# A minibinder on the edge of a bacterial DUF306 domain

The surface covered by this binder is a patch of β-strands on a bacterial DUF306 domain-containing protein. One strand offers its backbone for pairing. Around it lie small serine, threonine and glycine residues, a leucine, and several charged side chains.

Target sequence: MRIKFILASLLLISFAASGTPPPLAGVVWQWHGSKYGNDTQAKPDDPTHYSLQLKKDGSVAARLDCNRGSGKWEESDGHKLKVEILTSTRAMCAPSSLDGKFTKDLAAVQSYLFKGGELYLQLKYDSGVMRFAKP

Starting minibinder, 70 residues: MTPDEREFARLMERYAATGDLRDHARAADVLARILRRATGQPDLTIEMNPDHPEAAYELLSDPMPEYRAQ

The two are predicted to dock like this:
């Protein structure tokens, strides 16, 4: 009987594969777009210009294209999430910038989920979903 | 620390002690001046929330590469 290979593979694979999602806090999440309930979307040309970091101390750091924002976040039961940008720069970005759209979506975040290592932020009233990936 | 960074901290400390929104507004003007110099964006302004002054310090100290490279 090949006990050694069965025991080793079951123990190691089971724990490693059972879906520890990426941590919500600490990661610098890059925005890959939003899809809205009216079948429209916003999709950045360069996701590195739109980022969200939820820090472990409850603070937020965000890149808003040519602007920066800071604020706070709170998590509660049932994967509920609130994100607030409380201070930001206000430079005029390029006319094609999605800084306003990204900022508006962040203010409407209600909850989150992980799928395939990506972060999805669900917007209030099923109005849309923001998709984020790691750098 | 630059003279403007010291002035910003002083005004924010005075705002924390007094609650005087004029000190908060002056602090926002100083922060905008710091960031205009750092970015070369003369029209930059700052939106600060007086109920959450700690967020302004995070913006000043946050790793914004353009500001840190100076």
């Amino acid at each position: 009987m090949r006990i050694k290979f069965i025991l080793a593979s079951l123990l190691l694979i089971s724990f490693a594969a059972s879906g520890t999602p990426p941590p919500l806090a600490g990661v610098v999440w890059q925005w890959h777009g939003s899809k809205y309930g009216n079948d429209t979307q916003a999709k950045p040309d360069d996701p590195t210009h739109y980022s969200l970091q939820l820090k472990k101390d409850g603070s937020v750091a965000a890149r808003l294209d040519c602007n920066r924002g800071s604020g706070k976040w709170e998590e509660s039961d049932g994967h509920k999430l609130k994100v607030e940008i409380l201070t930001s720069t206000r430079a005029m970005c390029a006319p094609s910038s999605l800084d306003g759209k990204f900022t508006k979506d962040l203010a409407a975040v209600q909850s989150y989920l992980f799928k395939g290592g990506e972060l999805y932020l669900q917007l209030k009233y099923d109005s849309g979903v923001m998709r984020f990936a790691k750098p | 620390m630059t003279p403007d960074e010291r002035e910003f901290a002083r005004l924010m400390e005075r705002y924390a002690a007094t609650g005087d929104l004029r000190d908060h507004a002056r602090a926002a003007d100083v922060l905008a001046r710091i960031l205009r110099r750092a970015t070369g964006q003369p029209d930059l302004t700052i939106e600060m929330n007086p109920d959450h002054p700690e967020a302004a310090y995070e913006l000043l100290s946050d790793p914004m590469p353009e500001y840190r490279a100076q």

Binder residues Thr45, Glu47 and Asn49 form a short strand that makes backbone hydrogen bonds with target Arg90, Ser88 and Leu86, respectively. A loop then leads into the binder's third helix, which lies across the neighbouring target strands.

All structures and outcomes here are computed predictions of the interface and its quality, untested by experiment. Each candidate makes one swap in the reference, meaning the best design so far, and the swap is carried forward only if the candidate is superior by the score.

## The paired strand and the helix beside it

The first candidate is Asn49Phe. In the starting design, binder Asn49 pairs its backbone with target Leu86 and also rests against that residue. The swap is predicted to diminish binding. The candidate cannot be placed reliably on the target, so there are no new contacts to read. An aromatic ring beside a leucine is reasonable chemistry, but its bulk may disturb this end of the strand pairing.

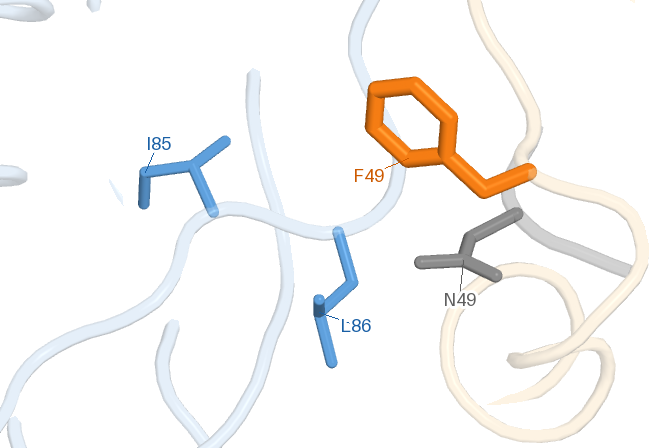
Asn49Phe beside target Ile85 and Leu86, with the old side chain in gray, the new one in orange and target residues in blue. These views use one predicted model apiece and draw its polar contacts as dashes; the text follows the consensus of the predictions, so the two can differ.

Glu58Arg reverses a charge on the third helix, where the glutamate touches target Ser59 and sits close to the negative target Asp57. This candidate is superior by the score and becomes the reference. Arg58 keeps the serine contact and forms a salt bridge with the aspartate, while binder Ala55 gains contact with target Leu86. Turning a repulsion into an attraction is the likely source of the gain.

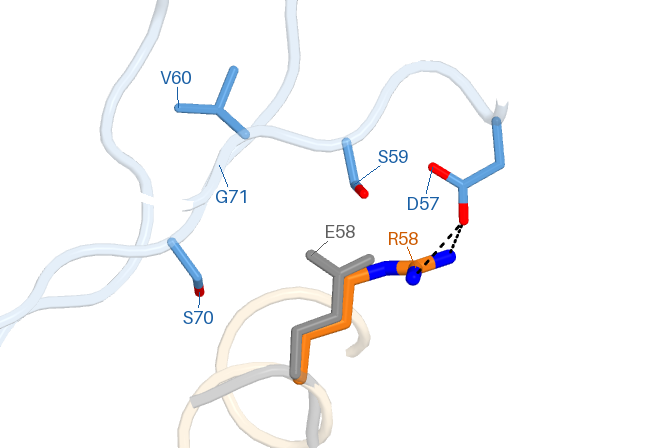
Glu58Arg with target Asp57, Ser59, Val60, Ser70 and Gly71.

In the loop just before the binder's strand, Leu44Gly removes a side chain that leans on target Thr89. By the score, the result is inferior to the reference. No dependable bound arrangement emerges. Glycine offers nothing to cover the threonine and makes the backbone more flexible, and either effect could loosen the entry to the strand.

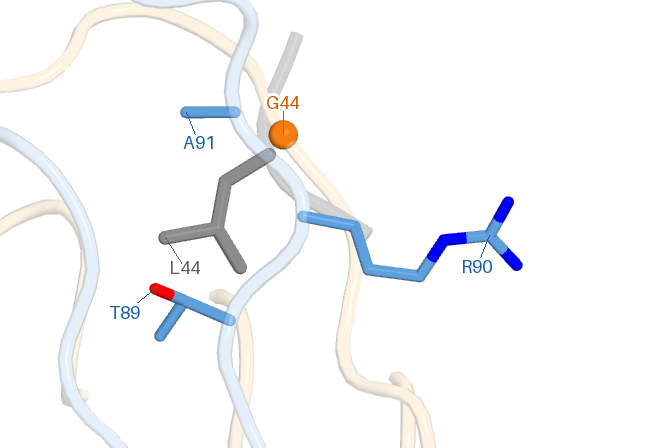
Leu44Gly near target Thr89, Arg90 and Ala91.

Leu59Ala alters a helix residue that reaches across the sheet, touching target Arg68, Gly69 and Ser70 on one strand and Thr87 and Ser88 on another. Predicted binding is greatly diminished, and the binder's position becomes uncertain. A leucine can reach down to a surface made largely of small residues, whereas alanine's methyl group probably leaves a gap.

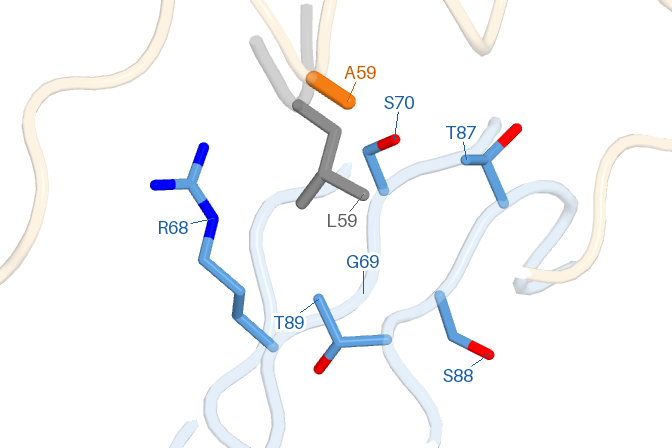
Leu59Ala over target Arg68, Gly69, Ser70, Thr87, Ser88 and Thr89.

## The third helix and the loop leading into it

Ala69Ser adds a hydroxyl near the binder's C-terminus, where the alanine has no lasting contact with the target. The score is essentially unchanged, and the reference stays. Serine makes no lasting contact either, which suggests that this position lies outside the working interface.

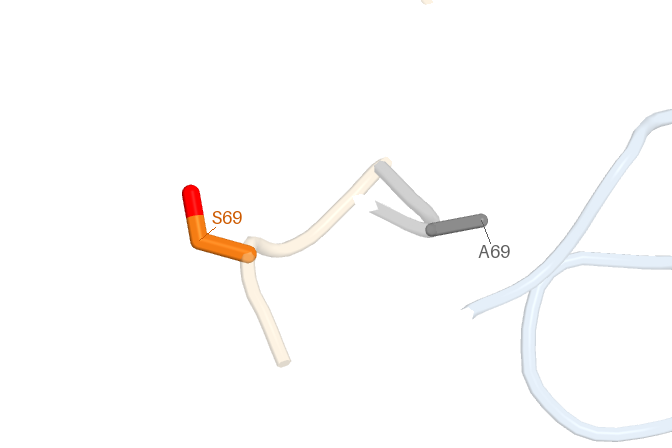
Ala69Ser, with the old binder laid onto the new pose and no target residue near enough to draw.

His52Leu lies in the loop between strand and helix. Here the histidine sits against target Lys72 and Leu86. The candidate is far inferior by the score and yields no trustworthy model of the complex. Although leucine could in principle pack with another leucine, this site may need the flat shape or the polar ring of histidine.

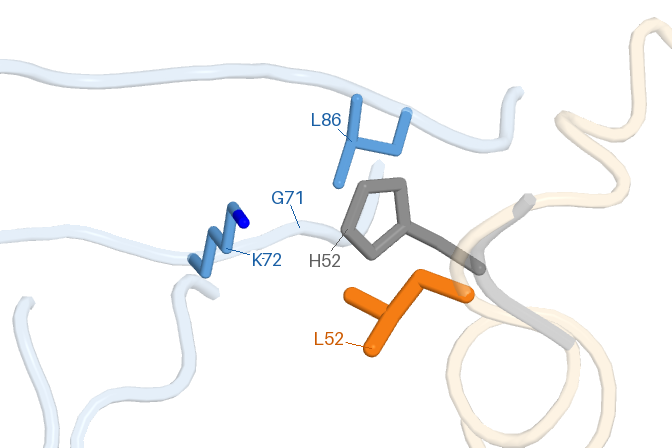
His52Leu beside target Gly71, Lys72 and Leu86.

With Leu59Trp, a large aromatic replaces the leucine that spans target Arg68 to Ser70, Thr87 and Ser88. This swap is predicted to diminish binding sharply. The binder finds no convincing placement, perhaps because the indole is too big to fit between helix and sheet. Together with the alanine result, this points to a space fitted to leucine's size.

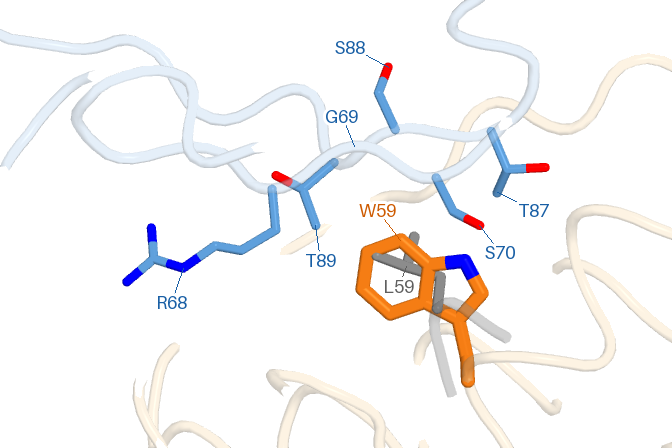
Leu59Trp with target Arg68 to Ser70 and Thr87 to Thr89.

## Side chains along the target's edge strand

Ile46Lys puts a charge on the binder's strand, at a residue that contacts target Thr89. The score rates it far inferior to the reference. Its contacts cannot be assigned with confidence. Lysine is longer than isoleucine, and its charged tip would probably be costly to shield from water beside the paired strands.

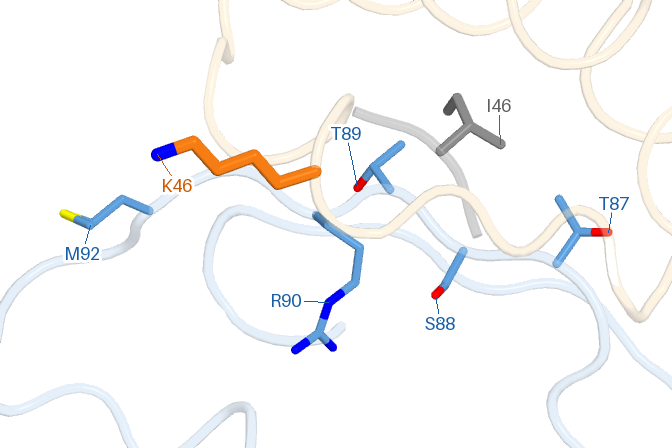
Ile46Lys laid onto the earlier design's pose, with target Thr87 to Arg90 and Met92.

His52Asp offers a negative charge in place of the ring that lies against target Lys72 and Leu86. Binding is predicted to diminish. A salt bridge to the lysine is conceivable, but the modelled complex is too uncertain to show one. Since both a hydrophobic and an acidic replacement lose ground, the packing of the histidine ring itself probably matters.

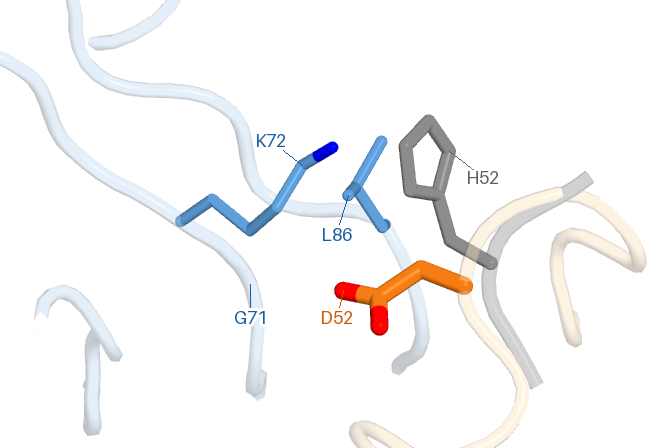
His52Asp beside target Gly71, Lys72 and Leu86.

## The helix tail and the middle of the strand

Toward the end of the third helix, Tyr67Ile replaces a tyrosine that touches target Arg63. The candidate scores about level with the reference and is not kept. Isoleucine only grazes target Cys66 and Arg68, so the tyrosine's contact seems to contribute little.

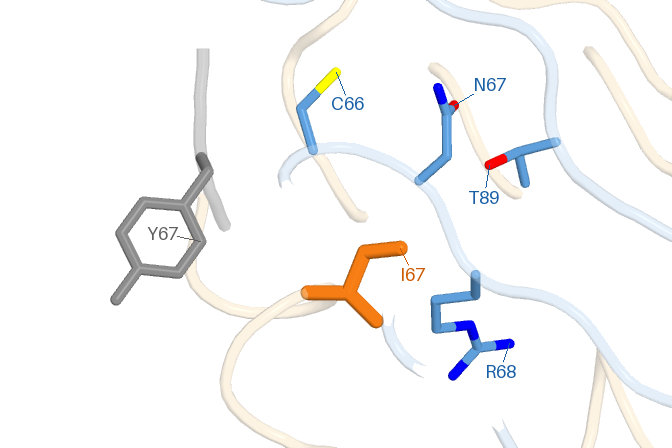
Tyr67Ile with target Cys66, Asn67, Arg68 and Thr89, the old binder laid onto the new pose.

Ile46Phe keeps the strand residue next to target Thr89 hydrophobic but enlarges it. The prediction is for greatly diminished binding, with no well-defined docking. Phenylalanine carries no charge, so size may be the problem it shares with lysine: a long or bulky side chain here could hold the two backbones apart.

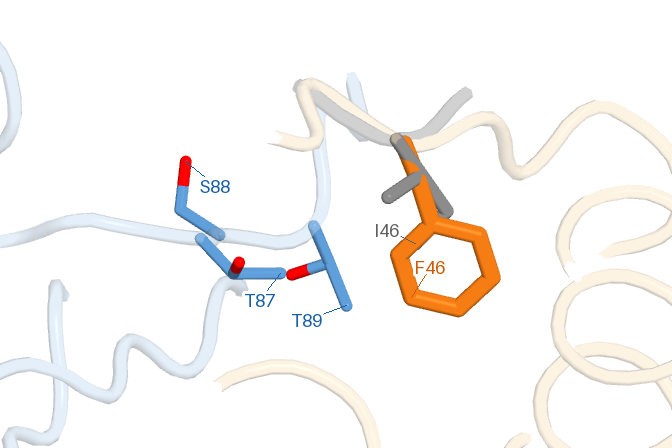
Ile46Phe against target Thr87, Ser88 and Thr89.

Met64Phe changes a helix residue that rests on target Arg68. The score hardly moves, and methionine is retained. Phenylalanine rests on the same arginine, and apparently either nonpolar side chain serves equally well.

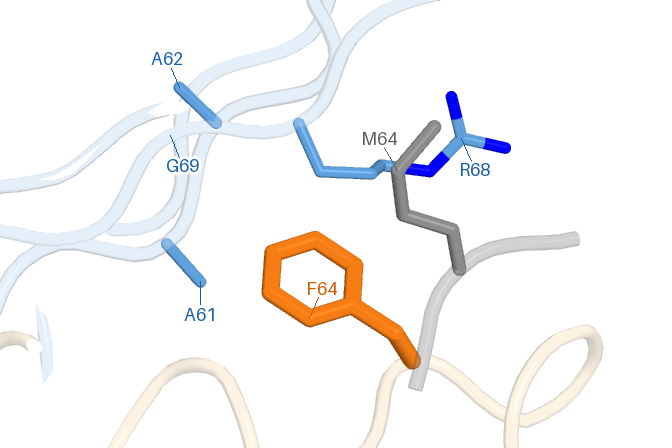
Met64Phe with target Ala61, Ala62, Arg68 and Gly69, the old binder laid onto the new pose.

Ile46Val trims one carbon from the side chain that meets target Thr89. By the score this candidate is superior, and it becomes the reference, carrying Val46 along with Arg58. Valine only brushes target Thr87, Ser88 and Thr89, so added contact does not explain the gain. It keeps the β-branching that suits a strand, and its smaller size may let the strands settle together more easily. That reading also fits the two larger replacements.

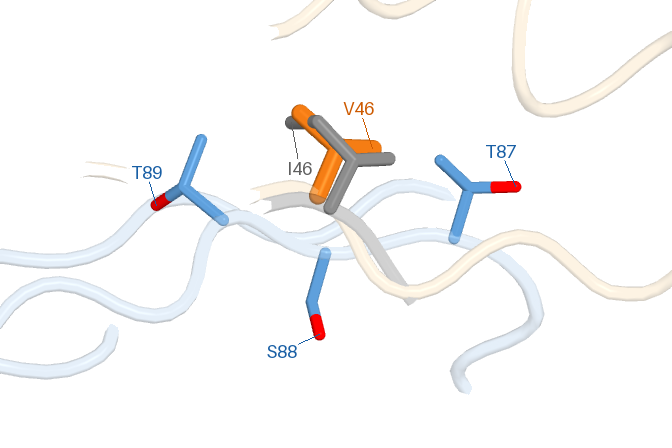
Ile46Val against target Thr87, Ser88 and Thr89.

## The rim of the interface

Gln41Arg sits in the loop ahead of the binder's strand, where glutamine hydrogen-bonds to the backbone of target Cys66. Predicted binding stays much the same, so the swap is not adopted. Arginine bonds instead to the backbone of target Met92 and lies against target Ala91, which binder Asp43 now touches too. One set of loop contacts seems to have been traded for another of similar worth.

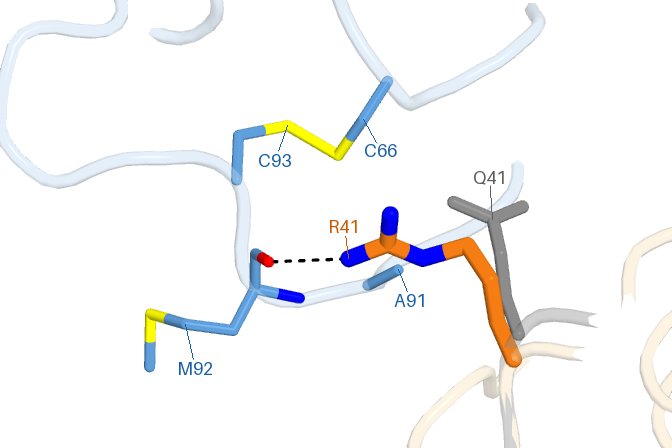
Gln41Arg among target Cys66, Ala91, Met92 and Cys93.

Pro65Ala replaces a helix proline that contacts target Arg68. The candidate is neither superior nor inferior to any clear degree, and the reference stands. Alanine has no persistent target contact, and binder Met64 also leaves the arginine, while binder Leu59 picks up target Gly69. These shifts may offset one another, or may simply matter little.

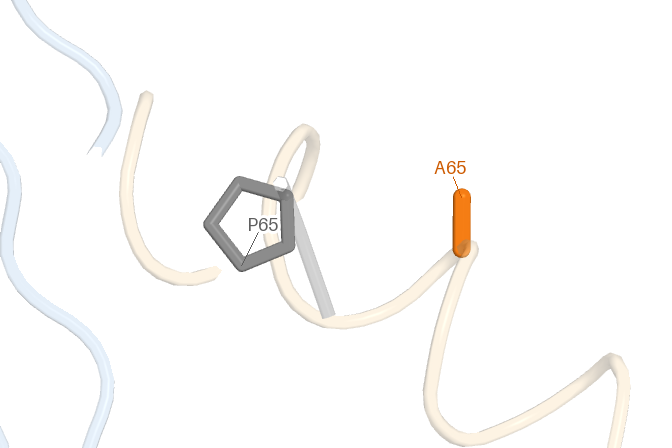
Pro65Ala, with the old binder laid onto the new pose and no target residue within drawing range.

Asn49Ile brings a β-branched side chain to the residue that pairs with and leans on target Leu86. It proves far inferior by the score, and no reliable complex is obtained. Isoleucine generally suits strands, yet neither hydrophobic replacement is tolerated here. The small, polar asparagine may help the chain turn out of the strand and into the following loop.

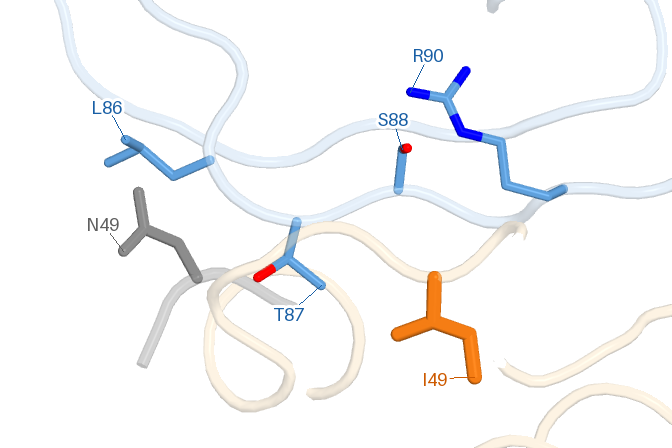
Asn49Ile laid onto the earlier design's pose, with target Leu86, Thr87, Ser88 and Arg90.

## The helix face over target Arg68

Pro63Val changes a helix residue that makes only glancing contact with target Arg68. The swap is predicted to boost binding greatly, and it joins Arg58 and Val46 in the reference. Valine packs against the arginine, binder Leu59 gains contact with target Gly69, and binder Met64 loses its own contact with the arginine. Valine probably covers the nonpolar stem of that side chain better. Replacing proline also restores a backbone NH, which may let the helix sit more favorably.

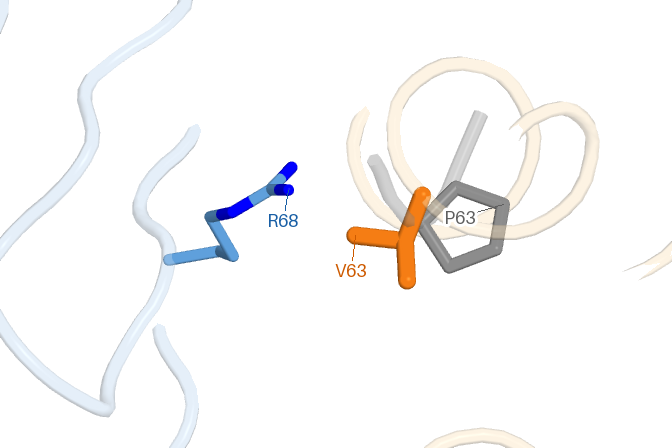
Pro63Val beside target Arg68.

Leu59Val shortens the side chain that covers target Arg68, Gly69, Ser70, Thr87 and Ser88. Against the reference, this candidate is far inferior by the score and is set aside. Valine reaches only target Ser70 and Thr87. Salt bridges are lost from binder Arg58 to target Asp57, binder Asp62 to target Lys55, and binder Glu66 to target Arg68. Asp62 pairs with that arginine instead, and binder Ala55 packs against target Ser70. The spread of these changes suggests that leucine's length and shape set the position of the whole helix.

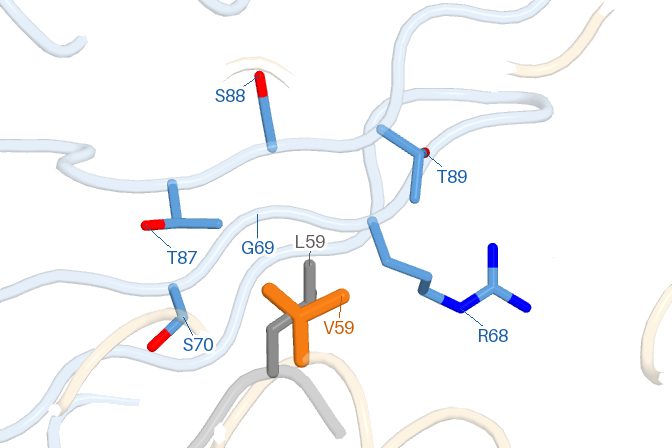
Leu59Val over target Arg68 to Ser70 and Thr87 to Thr89.

## The interface as a whole

The best design overall carries Ile46Val, Glu58Arg and Pro63Val. It is far superior to the starting design by the score, and its interface is predicted with confidence.

Final sequence: MTPDEREFARLMERYAATGDLRDHARAADVLARILRRATGQPDLTVEMNPDHPEAAYRLLSDVMPEYRAQ

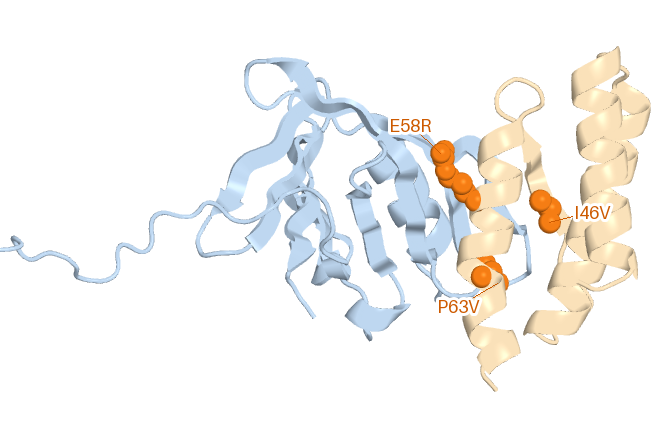
The whole final complex, with the target in pale blue, the binder in pale orange and side chains that differ from the start as orange spheres.

The predictions favor a binder whose Thr45, Glu47 and Asn49 pair with the target strand from Leu86 to Arg90, with Glu47 adding a salt bridge to that arginine. Along this stretch of the binder they favor leucine at 44, a compact valine at 46, asparagine at 49 and the histidine ring at 52. On the helix they favor leucine at 59 to span the sheet and valine at 63 to cover target Arg68. Complementary charges surround these contacts: binder Arg58, Asp62 and Glu66 meet target Asp57, Lys55 and Arg68, respectively.

The predictions disfavor glycine at binder position 44, long or bulky residues at 46, large hydrophobic ones at 49, loss of the ring at 52, a negative charge at 58, and either shrinking or enlarging Leu59. Binder positions 41, 64, 65, 67 and 69 are indifferent to the swaps tried. Predicted binding rests mainly on close strand pairing, a well-fitted leucine over the sheet, and matched charges around it.